# Mutating a minibinder against a DUF1499 domain-containing protein

A binder at this site has to cover exposed aromatic and aliphatic side chains while accommodating the arginines, lysine and aspartates among them. Burying nonpolar surface is generally favorable, but taking water from a charged group is costly unless a new partner replaces it. The target is a DUF1499 domain-containing protein from a Euryarchaeota archaeon, possibly a single domain of it.

Target sequence: MIGPNSYRSDNLTELRINSSLEEVMAEVGIWLDSQSGTDVIGEWPGQTHSVFRTLMFRFPDDFVVRGFCDNGDTVLHIYSKSRLGVSDLGVNKARVLSFNDYMSNIEMATSECT

Starting binder, 78 residues: MSEKALEKIKKIFSKMSPQEVLQLIAFLKGGELEEPSKEYFPLMSEEEIYENIEKPSKEEYAQQKKTIKRLLKEILSD

Here is the predicted structure of the unmutated complex.
């Protein structure tokens, strides 16, 4: 099956949160821990790399979140990509949309990203 | 193929999402798992990628390839 196997948040309304980088990235970790079949395999200041795996054969999709400061807010960019070069049937897009919806609707203490 | 093997196959497929089915077919046709690279992280500079991403992931990816091959062999061998 031919078709896209990745999705970037660049096509969405900017995900911007008026909280510090550290607090926002901690919330990202909470969401990732809530997702089944997910492991965080890399963590850096302002970035996480996780892998979502399918139930039976554990085929991997990478999920990368990068946060940075812009005018006192944390801005998040997301990239979700299947490692096999076959259509993901919209799964990576759905994952990014679900993440964006979660982060857009949480209440976080207001703080400055520096 | 035995009735027992057929029943095991049916159970496995009933638990698979459509994406996983396509991925299994692609893998069986010789598709390879890509390793993370600078392409995965287009919002980072090459220096940031090199320092922060590639190294921690390499062993994990190698193990995943072995795990998938082992599981497929077990299922197909009955």
């Amino acid at each position: 099956m031919i078709g896209p196997n990745s999705y970037r948040s660049d096509n969405l309304t900017e995900l911007r949160i008026n909280s510090s980088l550290e607090e926002v990235m901690a919330e990202v970790g909470i969401w990732l821990d809530s997702q089944s079949g997910t492991d965080v395999i890399g963590e850096w200041p302002g970035q996480t790399h996780s892998v979502f795996r399918t139930l039976m054969f554990r085929f991997p999709d990478d999920f990368v979140v990068r946060g940075f400061c812009d005018n006192g807010d944390t801005v998040l960019h997301i990239y979700s990509k299947s490692r096999l070069g076959v259509s993901d049937l919209g799964v990576n897009k759905a994952r990014v949309l679900s993440f964006n919806d979660y982060m857009s609707n949480i209440e976080m203490a207001t703080s400055e990203c520096t | 193929m035995s009735e027992k093997a057929l029943e095991k196959i049916k159970k496995i497929f009933s638990k698979m999402s459509p994406q996983e089915v396509l991925q299994l077919i692609a893998f069986l046709k010789g598709g390879e798992l890509e390793e993370p690279s600078k392409e995965y992280f287009p919002l980072m500079s090459e220096e940031e990628i090199y320092e922060n991403i590639e190294k921690p992931s390499k062993e994990e990816y190698a193990q995943q390839k072995k795990t998938i091959k082992r599981l497929l062999k077990e299922i197909l061998s009955d």

All structures and outcomes here are computed, not measured, with each effect judged by comparing predicted interfaces. Every step mutates the working design, the best binder so far, and is compared with it.

## Step 1: p.Tyr40Glu

Binder loop residue Tyr40, which rests against target Asp62, Tyr79 and Lys81, becomes glutamate. The variant is predicted to bind far worse. Glu40 forms a salt bridge with Lys81 but leaves Asp62, suggesting that an ion pair cannot replace the ring beside an acidic neighbor.

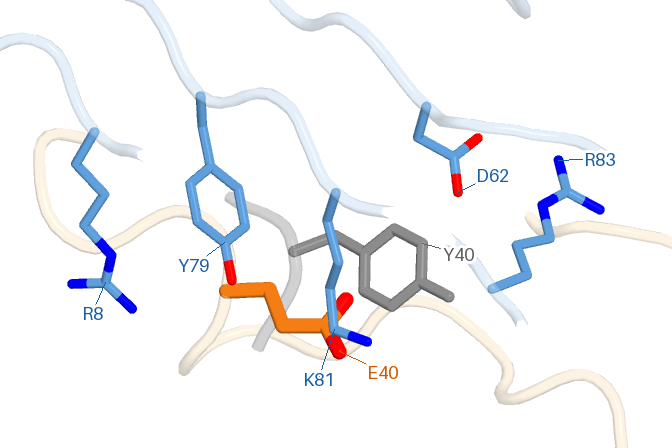
The p.Tyr40Glu site, with the old side chain gray, the new one orange, and target residues including Asp62, Tyr79 and Lys81 blue. Throughout, dashed lines are the polar contacts of just the one model drawn; a bond that most other predictions lack is treated as absent in the text.

## Step 2: p.Gln23Ile/p.Glu32Ala

Isoleucine replaces Gln23, which lies against target Phe59 and Leu84 from helix 2, and alanine replaces loop residue Glu32, which grazes target Arg83 and Leu84. Predicted affinity is much lower. The binder cannot be placed reliably, and neither mutation can be blamed individually.

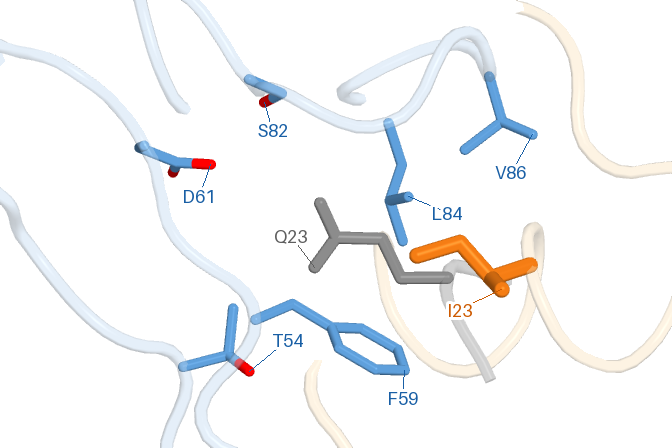
The p.Gln23Ile mutation with target Phe59, Asp61 and Leu84.

## Step 3: p.Gln23Asp

Binder Gln23, next to target Phe59 and Leu84, now changes alone to aspartate. This is expected to reduce affinity sharply. Asp23 keeps both partners, although binder Leu22 and Gln64 lose packing elsewhere. A short, charged side chain probably suits these nonpolar neighbors poorly.

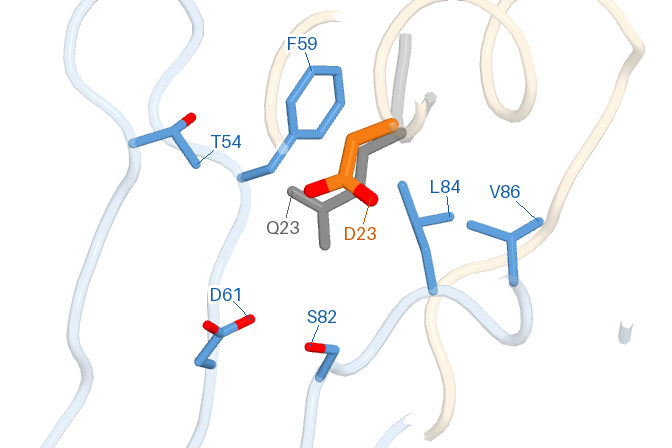
Target Phe59, Asp61 and Leu84 around p.Gln23Asp.

## Step 4: p.Phe41Ile

In the binder's long loop, Phe41 touches target His49 and Val64. Changing it to isoleucine is predicted to be harmful. Ile41 meets target Tyr79 instead, perhaps because it lacks the reach and flat face of the ring.

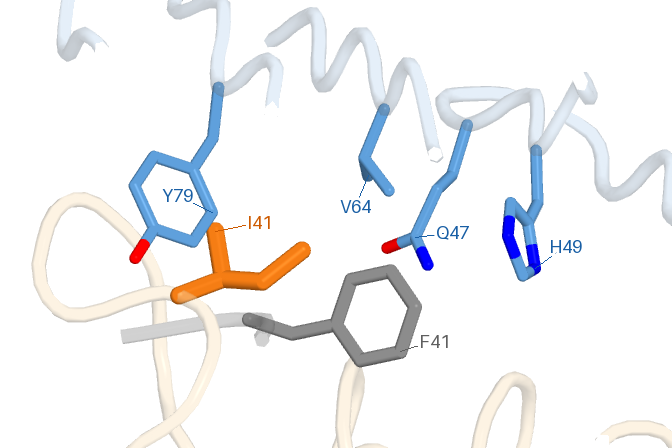
The p.Phe41Ile site with target His49, Val64 and Tyr79.

## Step 5: p.Leu22Lys/p.Pro36Tyr

Leu22 in helix 2, nestled against target Met1, Val86 and Leu89, becomes lysine, while loop residue Pro36, brushing target Asp62, becomes tyrosine. The pair is predicted to be severely damaging, and no dependable binding arrangement emerges. A charge on a nonpolar patch or a loosened loop could be responsible.

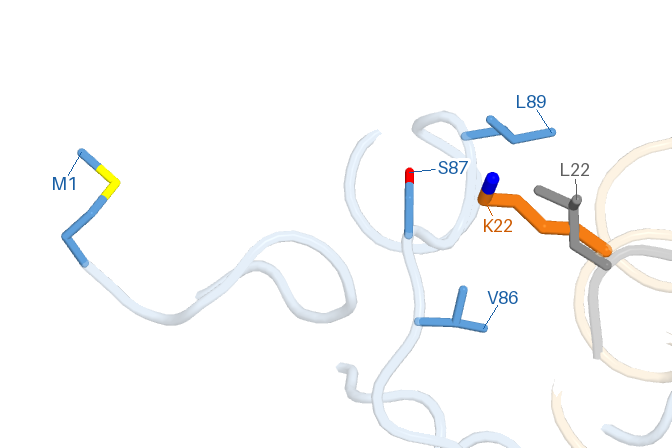
Target Met1, Val86 and Leu89 beside p.Leu22Lys.

## Step 6: p.Gln63Tyr

Tyrosine replaces Gln63, a helix 3 residue with no consistent target partner. The variant is predicted to bind better and becomes the working design. Tyr63 lies against target Phe57 and Arg58, and binder Thr67 also reaches Phe57. The ring likely suits both aromatic and arginine surfaces, outweighing the loss of binder Ile12's packing and binder Gln64's hydrogen bond to target Arg53.

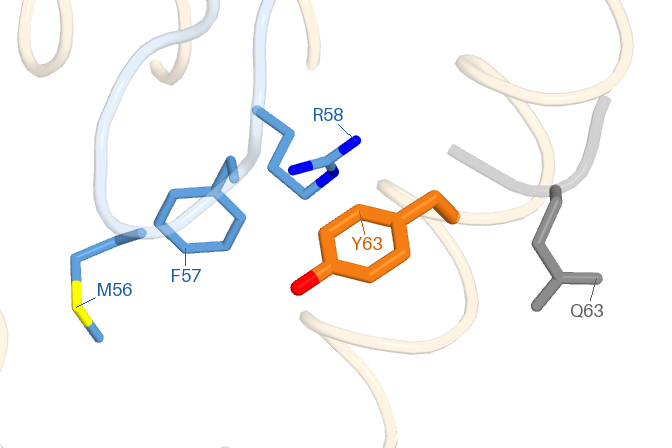
The p.Gln63Tyr site with target Met56, Phe57 and Arg58, the old binder overlaid on the new pose.

## Step 7: p.Gln19Val/p.Glu20Pro

Valine and proline replace two polar residues in helix 2. Gln19 hydrogen-bonds to target Asp61 and Ser82, and Glu20 to target Thr54 and the backbone of Met56 and Phe57. Predicted affinity is far lower, with no trustworthy placement of the binder. Neither new side chain can make those bonds, and proline may also distort the helix.

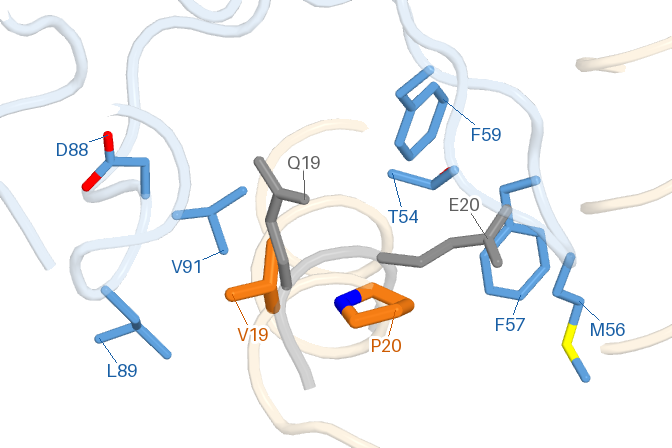
The p.Gln19Val/p.Glu20Pro pair with target Thr54, Met56, Phe57 and Asp88.

## Step 8: p.Ala5Val

Ala5 in helix 1 makes no lasting contact with the target. Valine here is expected to reduce affinity. Val5 also lacks a partner, and binder Tyr63 loses its packing, but the local contacts do not explain why.

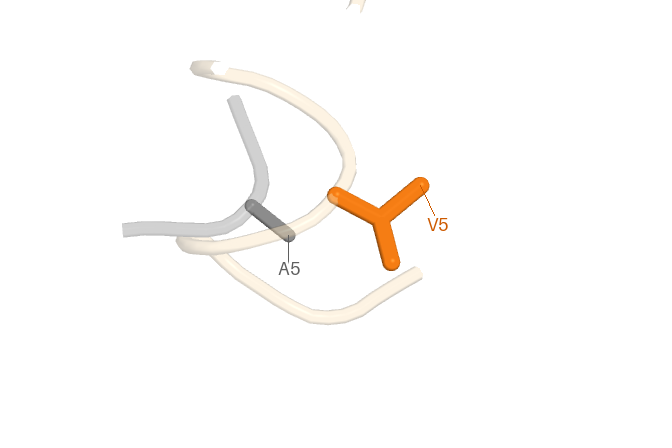
The p.Ala5Val site, with no target residue near enough to draw.

## Step 9: p.Gln23Gly

Glycine removes the side chain that binder Gln23 sets against target Phe59 and Leu84. The result is predicted to bind much worse. Gly23 scarcely reaches either, and binder Leu24 loses Phe59 too. Lost packing and a less stable helix are both plausible causes.

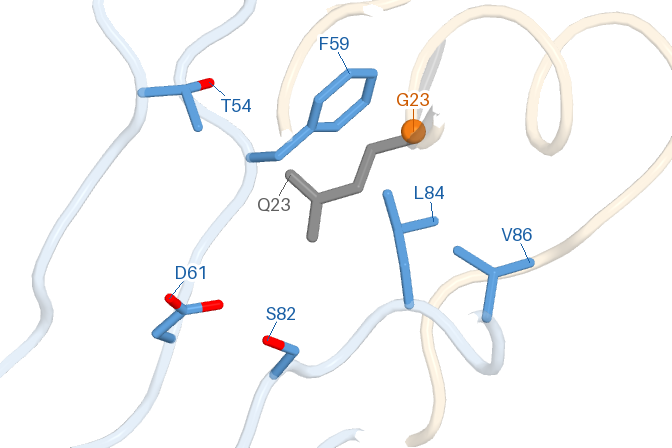
Target Phe59, Leu84 and Val86 around p.Gln23Gly.

## Step 10: p.Glu20His

Binder Glu20, hydrogen-bonded to target Thr54 and the Met56 and Phe57 backbone, becomes histidine. This single mutation is predicted to be very harmful, leaving the binder's position uncertain. An imidazole probably cannot reproduce the way a carboxylate accepts several hydrogen bonds at once.

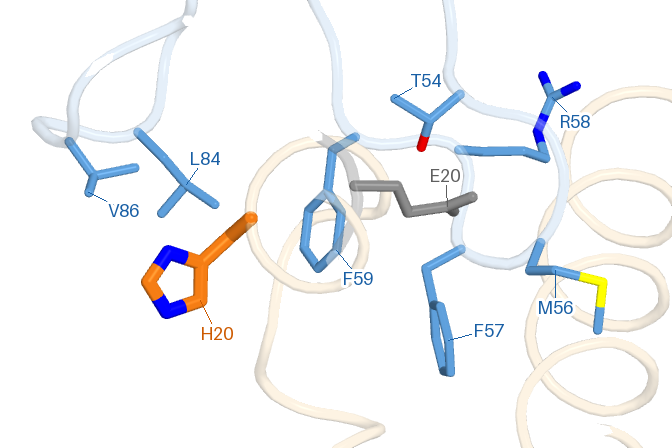
The p.Glu20His variant overlaid on the earlier design's pose, with target Thr54, Met56 and Phe57.

## Step 11: p.Pro42Phe

Loop residue Pro42, without a regular target partner in the working design, becomes phenylalanine. Predicted affinity is lower. Phe42 reaches target Arg8, Ile78 and Tyr79, but binder Ser57 loses its hydrogen bond to target Arg83. Proline's restraint on the loop may matter more than added packing.

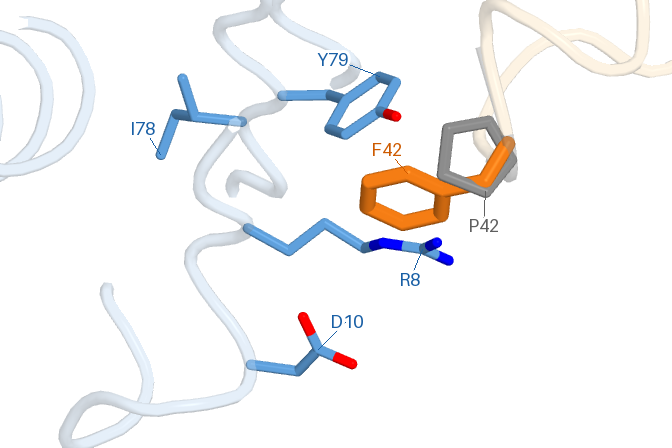
The p.Pro42Phe site with target Arg8, Ile78 and Tyr79.

## Step 12: p.Gln64Lys

Gln64 in helix 3 touches target Phe57 and Phe59 and hydrogen-bonds to the backbone of Phe57 and Arg58. With lysine there, the design is predicted to bind worse. Lys64 keeps the Arg58 bond but loses the aromatic packing and sits near target Arg53, which likely repels it.

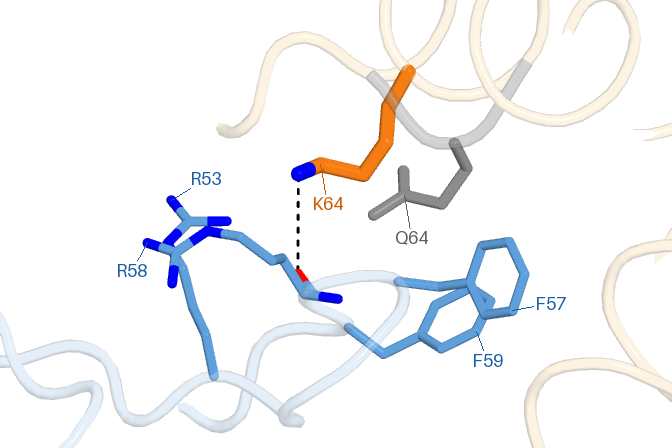
Target Arg53, Phe57, Arg58 and Phe59 around p.Gln64Lys.

## Step 13: p.Lys15Tyr/p.Glu39Tyr

Tyrosines replace Lys15 in helix 1, which leans on target Met56, and loop residue Glu39, which skims target Tyr79 and Lys81. Together they are predicted to be damaging. Neither ring finds a new partner, while binder Glu20 and Tyr63 stop packing against target Phe57, which may account for the decline.

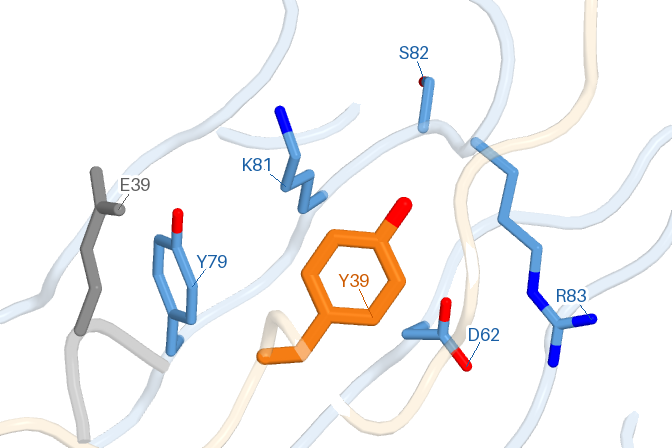
The p.Glu39Tyr site with target Tyr79 and Lys81, the old binder overlaid on the new pose.

## Step 14: p.Ser57Glu/p.Tyr63Gln

In helix 3, binder Ser57, hydrogen-bonded to target Arg83, becomes glutamate, and Tyr63, against target Phe57 and Arg58, reverts to glutamine. This is expected to reduce affinity greatly. Glu57 forms a salt bridge with target Lys81 but approaches the like charge of target Asp62, and Gln63 has no stable partner. Step 6 suggests that losing the ring contributes, and repulsion may add to the cost.

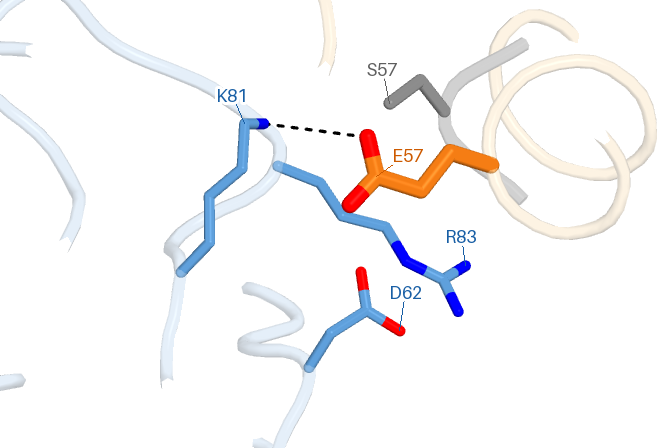
The p.Ser57Glu site with target Asp62, Lys81 and Arg83, the old binder overlaid on the new pose.

## Step 15: p.Glu60Trp/p.Gln64Met

Glu60 in helix 3, which pairs with target Arg53 and touches target Pro60, becomes tryptophan. Binder Gln64, which contacts target Phe57, Arg58 and Phe59, becomes methionine. Predicted affinity is much higher, and both mutations enter the working design.

Trp60 lies against Arg58 and Phe59 and hydrogen-bonds to the backbone of Phe57 and Arg58, as Gln64 did, while Met64 covers both phenylalanines. Binder Tyr63 gains a hydrogen bond to the target Met56 backbone, and binder Tyr40 gains one to target Arg8. The pair probably buries more nonpolar surface while keeping the target backbone bonded, though neither mutation is tested alone.

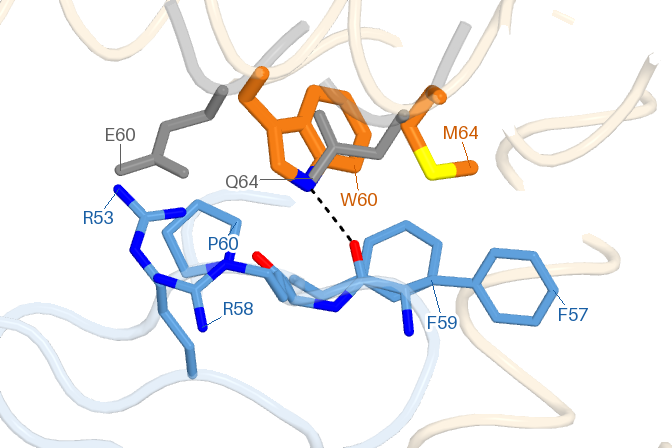
The p.Glu60Trp/p.Gln64Met pair with target Arg53, Phe57, Arg58 and Phe59.

## Step 16: p.Pro18Leu/p.Glu34Tyr

Leucine replaces Pro18 in helix 2, lightly touching target Leu89, and tyrosine replaces loop residue Glu34, which pairs with target Lys81 and bonds backbone to backbone with target Arg83. The variant is predicted to bind worse. Leu18 stays peripheral, and Tyr34 keeps the backbone bond without the salt bridge. That loss may contribute, as may the separation of binder Tyr40 from target Arg8.

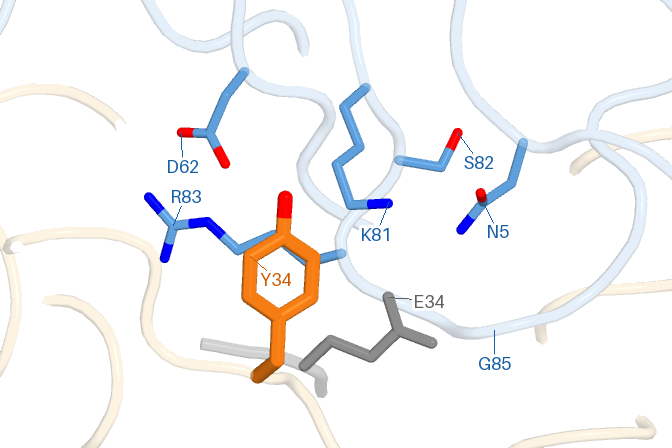
Target Asp62, Lys81 and Arg83 beside p.Glu34Tyr.

## Step 17: p.Gln19Arg/p.Met64Val

Binder Gln19, bonded to target Ser82 and touching Asp88 and Val91, becomes arginine, while binder Met64, against target Phe57 and Phe59, becomes valine. The pair is predicted to be tolerated, with essentially no change, and is not carried forward. Arg19 keeps the Ser82 bond and adds a salt bridge to target Asp61, whereas Val64 loses Phe59. A gain and a loss may cancel, or both may be small.

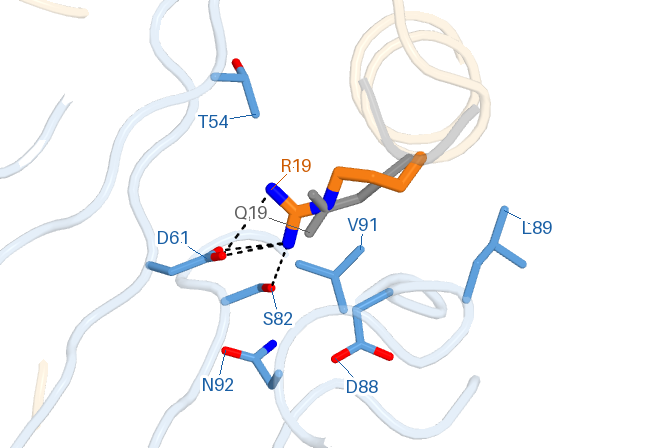
The p.Gln19Arg site with target Asp61, Ser82 and Val91.

## The design carrying p.Glu60Trp/p.Gln63Tyr/p.Gln64Met

The best design overall combines steps 6 and 15. Its interface is modelled with confidence, and it is predicted to bind far better than the starting binder.

Final sequence: MSEKALEKIKKIFSKMSPQEVLQLIAFLKGGELEEPSKEYFPLMSEEEIYENIEKPSKEWYAYMKKTIKRLLKEILSD

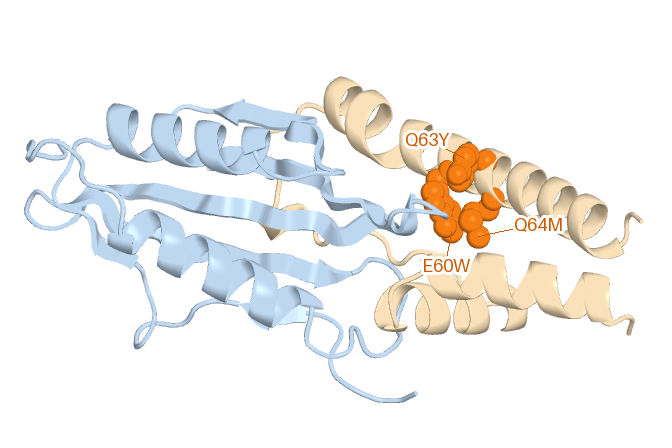
The final complex, with the target pale blue, the binder pale orange and the p.Glu60Trp/p.Gln63Tyr/p.Gln64Met side chains as orange spheres.

## What this target wants from a binder

The predictions favor enclosing the target stretch from Met56 to Phe59 with side chains that cover its nonpolar surface and bond to its backbone. Binder helix 3 does this with hydrogen-bonding aromatics at 60 and 63 and a nonpolar residue at 64. In helix 2, they favor a carboxylate at 20, glutamine's long, neutral side chain at 23 and, judging from paired mutations only, a nonpolar residue at 22 and a long polar one at 19.

Elsewhere in the binder, they favor aromatic rings at 40 and 41, proline at 42 and, less certainly, glutamate at 34 and serine at 57. Changes to avoid include a positive charge near target Arg53, a negative charge beside target Phe59 or Asp62, and extra bulk added simply to make contact, since a new ring or salt bridge can still leave predicted affinity lower.